# Editing a nanobody against a Panacea domain-containing protein

The target is a Panacea domain-containing protein from Eubacteriales, and its sequence here may be only one domain. The binder is a 117-residue nanobody (VHH), numbered sequentially along the chain rather than by an antibody scheme.

Target sequence: MSNNKWYNLKCLFLNITYMNGSGEMFYAKYDAMDVAEYVLWFCETMRNRPISNLRLQKILYYIQGSYLSDFDEPIFDNKIEAWTYGPVVPDVYYSYNSFVGNKITGVVSDGSLFDSSEIYLIQEVIDAKINIPVWDLVEDTHNEMPWRMNYQEGKKVVIPTLDIKDFFDNN

Starting nanobody: DVQLVESGGGVVQPGGSLRLSCVASGYTYGLSRIGWYRQAPGKEREKVAHILLPDELRYADSAKGRFTISRDESKNTVYLQMNSLRPEDTAAYYCRALDSRDLKYYWGQGTLVTVSS

Folding the sequences together gives this model.
Amino acid sequence: MSNNKWYNLKCLFLNITYMNGSGEMFYAKYDAMDVAEYVLWFCETMRNRPISNLRLQKILYYIQGSYLSDFDEPIFDNKIEAWTYGPVVPDVYYSYNSFVGNKITGVVSDGSLFDSSEIYLIQEVIDAKINIPVWDLVEDTHNEMPWRMNYQEGKKVVIPTLDIKDFFDNN
Amino acid sequence: DVQLVESGGGVVQPGGSLRLSCVASGYTYGLSRIGWYRQAPGKEREKVAHILLPDELRYADSAKGRFTISRDESKNTVYLQMNSLRPEDTAAYYCRALDSRDLKYYWGQGTLVTVSS
């Protein structure tokens, strides 16, 4: 039985992650901003519950972890870092800095970028997390190995994607 | 309280077959990402098979072509049909499911499969 995965020339051209020895190759179909825009739109429009940047970051982290477990690949290649208040996707965080701590509103998305199984996963994570008090979400991430193993006070250490996958595969 | 109860493990000779069952109960919202994991002595737990949406089944490379996951929604039961069993399939097999309300994973107690002559 062969476990070889052939490189797609586009993947190689786009700097997709190379296989580590004979292991699995990791690559992503989407940018984290695409996922964030859908999350923000869905929360505001389909659930009448716009969310803050802080909650957005936790939801993105759980989407990435769930996707890694279900699809054996990341939904985005953007870095997730261990910050004081839990995991953060900096590329998304800084894009919504102007809202400060306020609810993010007015984001447009129609979800046409995603497949039905991906939309199901994204919505499931949103529905599971949207009603949890945001500081309880932060505390939950502090008790999970991906953040706990990587957090260093005063630093913004990248959380390895495999640490996230291992946690979600086993918890 | 979510409960997952596995059954169907046992001792079988190489080349034999077993069917594992996982009965789910006690959930209030819904269960997703239902699947089977296994752990051999001294090894890390590994995914064997799982269900993404009703029409997408996924298998580990080691299980492809030999194992089949299926679900009987009327019985809240997930099955793992294991054919052409090999000694390296010897492990404790665990059912895992996600409660969709809080994305909390629940595990069964495990059922032991031993493949030996």

The site is mostly helical. One stretch of the target presents Ser69, Asp70, Phe71 and the loop residue Asp72. Another runs from Ser117 through Tyr120, Leu121 and Glu124 to Lys129, and the C-terminus adds Phe168 to Asn171.

All structures and effects on binding are computational calls from a predicted interface, not measurements. Each mutant is compared with the template, the best design so far, which stays in place unless a mutant improves on it.

## p.Leu52Asn and p.Ser100Tyr

After p.Leu52Asn and p.Ser100Tyr, the binder is predicted to hold the target far more loosely than the template does. In the template, CDR2 Leu52 rests against target Asp70 and Phe71, while CDR3 Ser100 hydrogen-bonds to target Glu124. The mutant cannot be placed reliably. Asparagine may be too polar beside Phe71, or tyrosine too bulky beside Glu124, but the two effects cannot be separated.

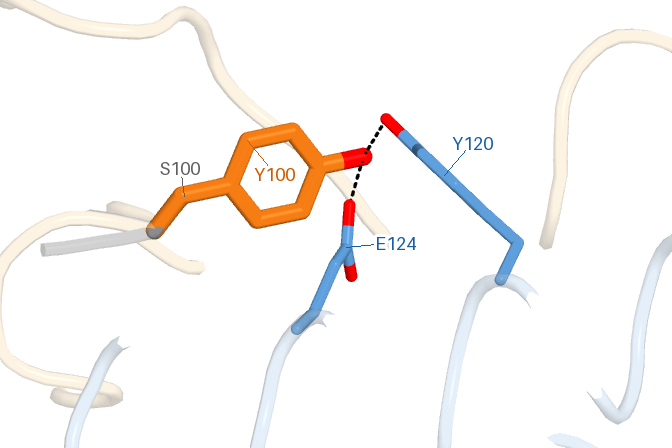
The p.Ser100Tyr edit near target Tyr120 and Glu124, with the old side chain gray, the new one orange and target residues blue. Here and below, any dashes link polar atoms that lie close in one sampled model; the text goes by what most predictions agree on, which may be fewer bonds.

## p.Glu56Leu

Applied to this binder, p.Glu56Leu yields a looser predicted binder. Glu56 in CDR2 only grazes target Ser117, yet with leucine the model finds no dependable binding position. So light a contact explains little, although a polar side chain may suit this edge better.

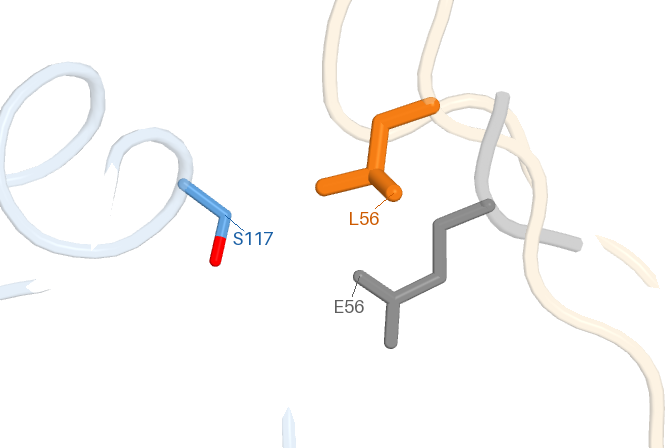
The p.Glu56Leu edit beside target Ser117.

## p.Leu98Ile and p.Asp102Gly

In the presence of p.Leu98Ile and p.Asp102Gly, predicted binding appears essentially unaffected. Both positions are in CDR3. Leu98 brushes target Glu124, whereas Ile98 has no consistent partner. Asp102 skims target Ala128 and Lys129, and Gly102 skims only Ala128. Binder Arg33 also leaves target Leu121. Trading such marginal contacts apparently costs little, and the starting design remains the template.

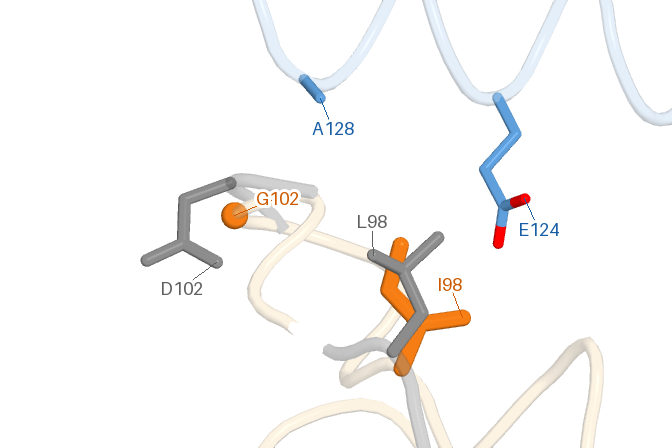
The p.Leu98Ile and p.Asp102Gly edits with target Glu124 and Ala128.

## p.Ser32Thr and p.Leu98Ala

A quick pass on p.Ser32Thr with p.Leu98Ala suggests that the pair helps predicted binding. In CDR1, Thr32 keeps the serine's hydrogen bond to target Glu124 and adds packing against it, plausibly through its extra methyl group. Ala98 gives up the leucine's faint touch on Glu124.

Elsewhere, the binder's Leu53 backbone and Pro54 engage target Ser117, while Ser100 leaves Glu124 and Arg33 stops packing against Asp70. Neither edit can take the credit alone, and both enter the template.

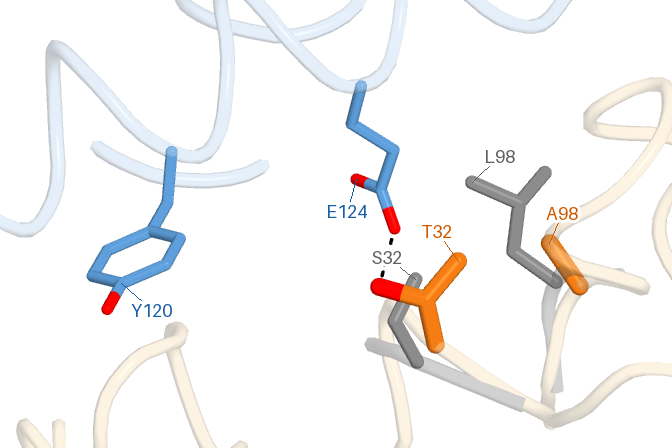
The p.Ser32Thr and p.Leu98Ala edits with target Tyr120 and Glu124.

## p.Tyr29Ser

After p.Tyr29Ser, the binder is expected to grip the target more tightly than the template does. Neither side chain at this CDR1 position makes lasting contact with the target. Binder Arg96 gains a hydrogen bond to target Asn171, while the Lys47 salt bridge to target Asp72 and the Leu53 backbone bond to target Ser117 disappear. These shifts do not explain the gain, which may come indirectly from the shape of the loop. Ser29 is carried forward.

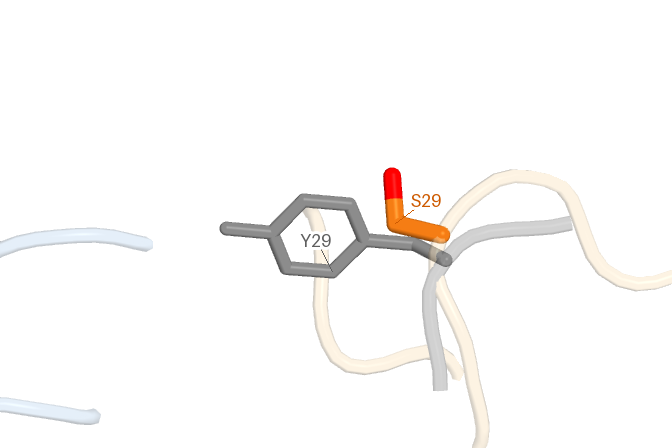
The p.Tyr29Ser edit, with no target residue close enough to be drawn.

## p.Leu52Tyr

On the updated template, p.Leu52Tyr yields a much looser binder in the prediction. Tyrosine keeps the leucine's contacts with target Asp70 and Phe71 and also reaches Ser117, Tyr120 and Leu121. However, binder Tyr37 and Lys47 lose their hold on target Asp169, and Arg96 loses its bond to the Asn171 backbone. The larger ring may shift how the nanobody sits, so wider local contact need not mean a better fit.

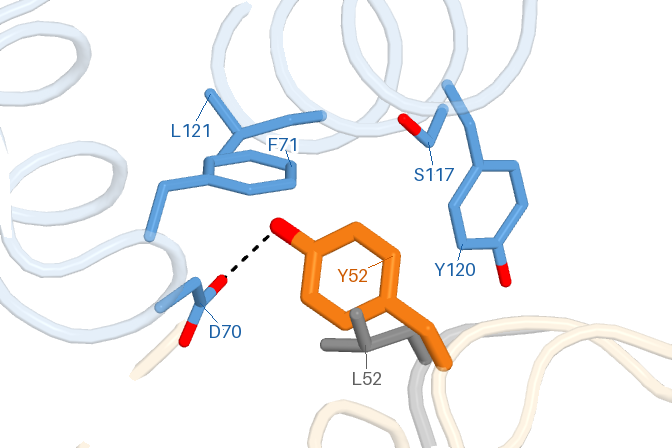
The p.Leu52Tyr edit among target Asp70, Phe71, Ser117, Tyr120 and Leu121.

## p.Arg33Asn

With p.Arg33Asn present, modelled binding appears diminished. Arg33 in CDR1 forms salt bridges with target Asp70 and Glu124 and hydrogen-bonds to the Ser66 backbone. Asparagine, shorter and neutral, hardly reaches the two acids. The likely cost is the loss of a positive charge that links two stretches of the target.

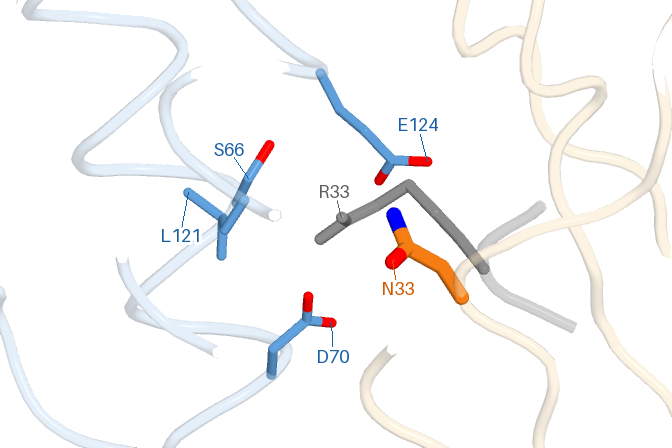
The p.Arg33Asn edit with target Ser66, Asp70, Leu121 and Glu124.

## p.Leu52Met and p.Leu103Ile

A first look at p.Leu52Met with p.Leu103Ile points to a large loss of predicted binding. Met52 keeps target Phe71 but lets go of Asp70. In CDR3, Leu103 lies against target Glu124, Val125 and Ala128, while Ile103 exchanges Ala128 for Tyr62 and Lys129. Both replacements remain hydrophobic, which suggests that shape matters at one or both positions.

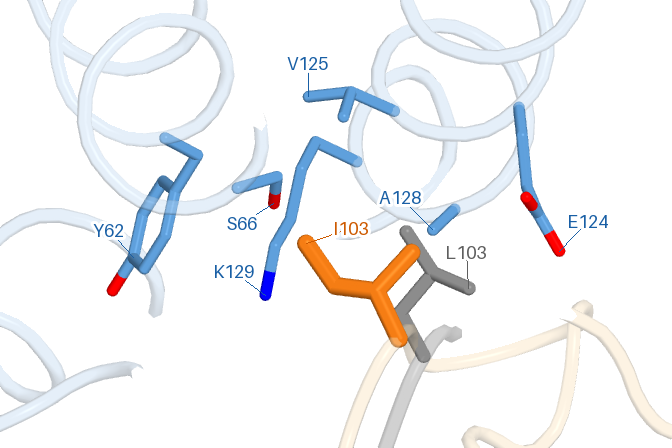
The p.Leu103Ile edit among target Tyr62, Ser66, Glu124, Val125, Ala128 and Lys129.

## p.Arg33Ala and p.Arg58Met

After p.Arg33Ala and p.Arg58Met, the computed hold on the target is far weaker than the template's. No trustworthy complex emerges. Alanine cannot supply the Arg33 salt bridges, and methionine replaces a CDR2 arginine that lies against target Phe71, where a cation can interact favorably with the ring. Losing Arg33 is probably part of the cause, but the share due to Met58 is unknown.

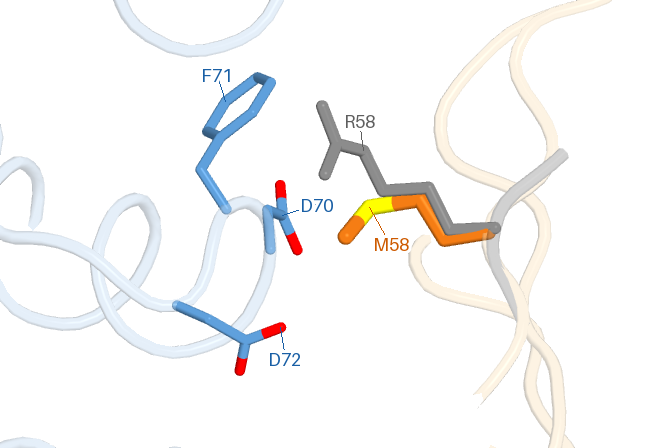
The p.Arg58Met edit near target Asp70, Phe71 and Asp72, with the mutant laid onto the template's pose.

## p.Arg33Tyr

Applied alone, p.Arg33Tyr yields a far looser predicted binder. The arginine spans target Asp70 and Glu124, whereas the tyrosine mutant has no well-defined placement. Tyrosine offers length and a hydroxyl, but a rigid, neutral ring seems a poor substitute for a flexible cation between two acids.

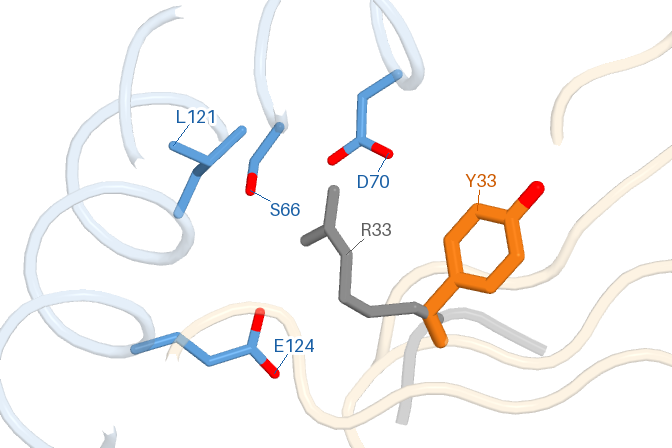
The p.Arg33Tyr edit near target Ser66, Asp70, Leu121 and Glu124, with the mutant laid onto the template's pose.

## p.Leu52Phe

In the presence of p.Leu52Phe, predicted binding appears sharply diminished. Phenylalanine touches target Asp70 and Phe71 just as leucine does, so the local contacts do not account for the drop. As with tyrosine, the binder's bonds to target Asp169 are lost. Since this ring has no hydroxyl, aromatic bulk or shape is the likelier shared problem.

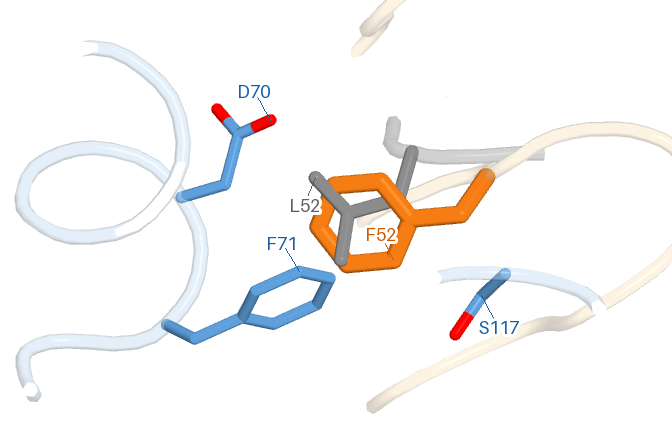
The p.Leu52Phe edit with target Asp70, Phe71 and Ser117.

## p.Leu103Tyr

A quick check of p.Leu103Tyr suggests that it badly hurts computed binding. Leucine fits against target Glu124, Val125 and Ala128, but with tyrosine the binder's position becomes uncertain. This helical patch may accommodate a medium aliphatic side chain more easily than a long ring with a polar tip.

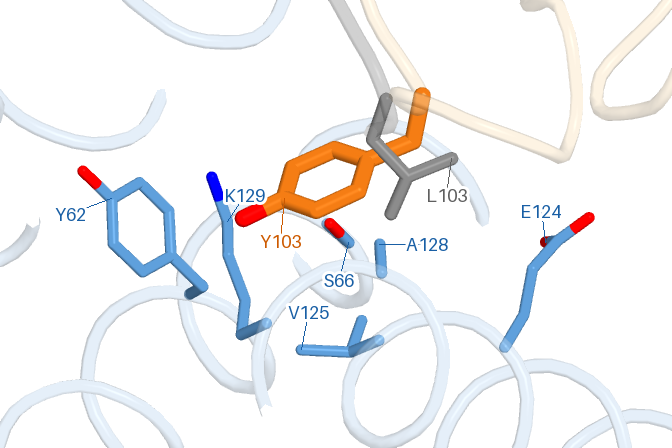
The p.Leu103Tyr edit among target Tyr62, Ser66, Glu124, Val125, Ala128 and Lys129.

## p.Arg33Val

After p.Arg33Val, the binder is predicted to hold on much more loosely than the template does. Valine leans against target Asp70 but makes neither of the arginine's salt bridges, and neighboring binder Thr32 loses its hydrogen bond to Glu124. Polar, aromatic and aliphatic replacements all fall short here, consistent with a need for positive charge and reach.

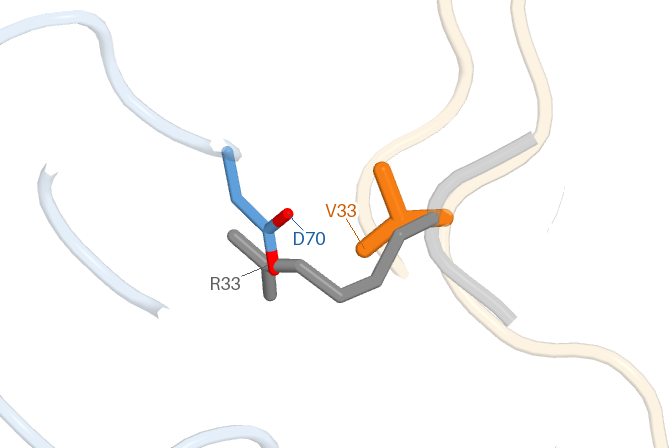
The p.Arg33Val edit beside target Asp70, with the template binder laid onto the mutant's pose.

## p.Asp102Ser

Introducing p.Asp102Ser yields a much looser modelled binder. In this template, the Asp102 backbone hydrogen-bonds to target Lys129, while Ser102 only brushes that residue. The binder's bonds to target Asp169 also go. Glycine was tolerated here alongside p.Leu98Ile in the starting design, which lacked the backbone bond. The penalty may therefore reflect the current loop conformation more than a need for negative charge.

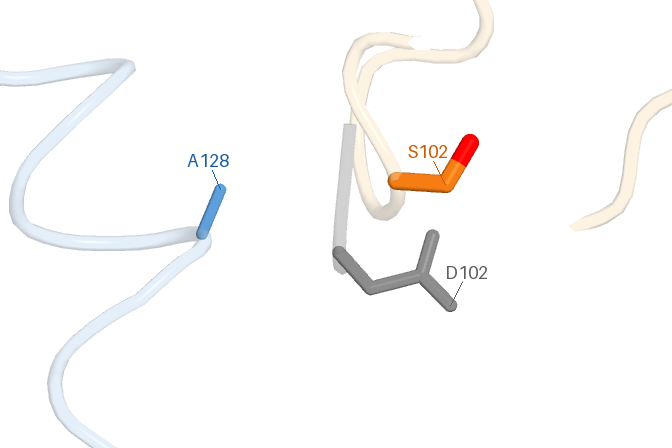
The p.Asp102Ser edit near target Ala128.

## p.Leu52Tyr and p.Tyr105Thr

With p.Leu52Tyr and p.Tyr105Thr together, predicted binding appears greatly diminished. Tyr52 keeps target Asp70 and Phe71 and adds a hydrogen bond to the Asp70 backbone. In CDR3, Thr105 retains the tyrosine's contact with target Asn171 and bonds to its backbone. These additions do not rescue the design. Tyr52 is already costly alone, so the effect of Thr105 remains unclear.

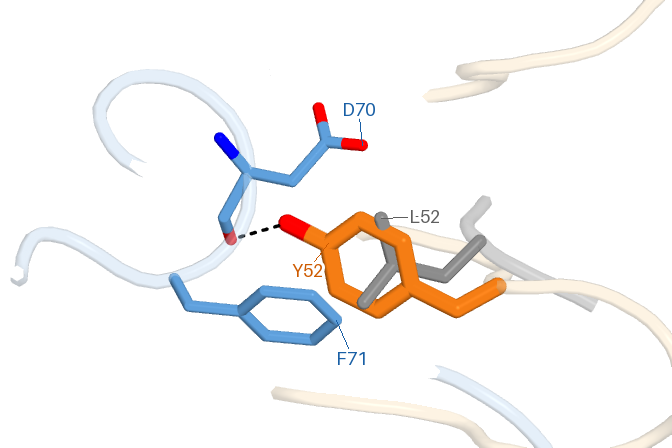
The p.Leu52Tyr edit with target Asp70 and Phe71.

## p.Leu53Ser

A quick pass on p.Leu53Ser suggests that it helps predicted binding. Leu53 in CDR2 touches target Tyr120, while serine sits against both Tyr120 and Ser117. Binder Glu56 also settles against Ser117, Arg33 regains target Leu121, and Lys47 exchanges its salt bridge with target Asp169 for one with Asp72. The smaller side chain may let CDR2 approach the helix more closely.

The Tyr37 bond to target Asp169 is lost here too, so losing Asp169 cannot by itself explain the earlier declines. Ser53 joins the template.

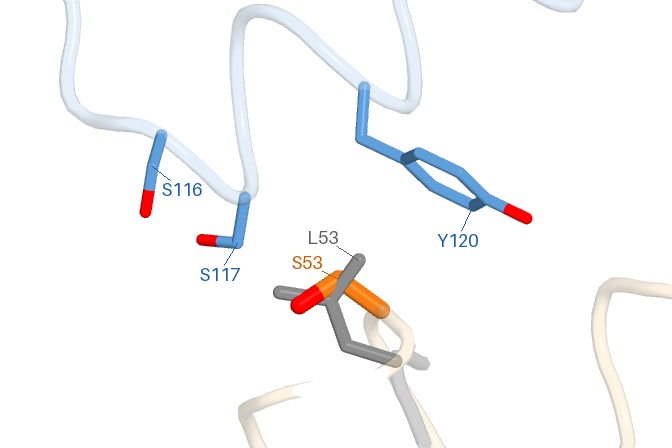
The p.Leu53Ser edit with target Ser116, Ser117 and Tyr120.

## The resulting design

The best design carries p.Tyr29Ser, p.Ser32Thr, p.Leu53Ser and p.Leu98Ala. It is predicted to bind far better than the starting nanobody, and its interface is modelled with confidence.

Final nanobody: DVQLVESGGGVVQPGGSLRLSCVASGYTSGLTRIGWYRQAPGKEREKVAHILSPDELRYADSAKGRFTISRDESKNTVYLQMNSLRPEDTAAYYCRAADSRDLKYYWGQGTLVTVSS

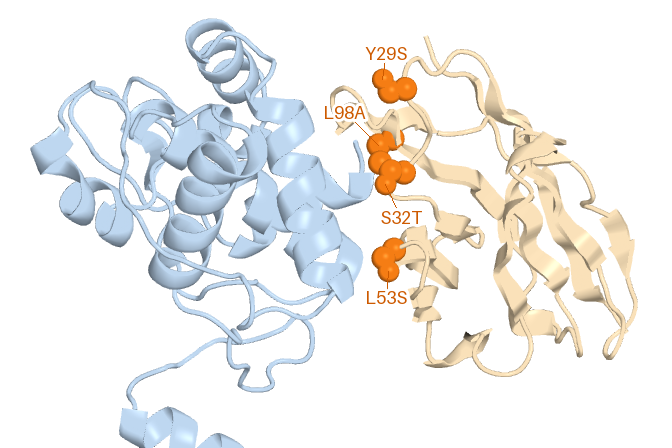
The whole final complex, with the target pale blue, the binder pale orange and side chains that differ from the start shown as orange spheres.

## What this target wants from a binder

The predictions favor a long, positive side chain between target Asp70 and Glu124, supplied by binder Arg33, with Thr32 hydrogen-bonding to Glu124 beside it. They favor leucine at binder position 52 against target Asp70 and Phe71, and at position 103 against Val125 and Ala128.

Near target Ser117 and Tyr120, a small serine at binder position 53 and the polar Glu56 are preferred. Asp102 is worth keeping, with its backbone bonded to target Lys129. Small residues also suit binder positions 29 and 98, although Ala98 is only seen together with Thr32.

Binder Lys47, His50 and Arg58 support the interface along target Ser69 to Asp72, while Arg96, Tyr105 and Trp107 meet the target's C-terminus. None of these is tested alone.

The predictions disfavor neutral replacements for Arg33, aromatic rings at positions 52 and 103, leucine at 56 and serine at 102. Extra contacts are an unreliable guide on this surface, where every modelled improvement includes a side chain becoming smaller.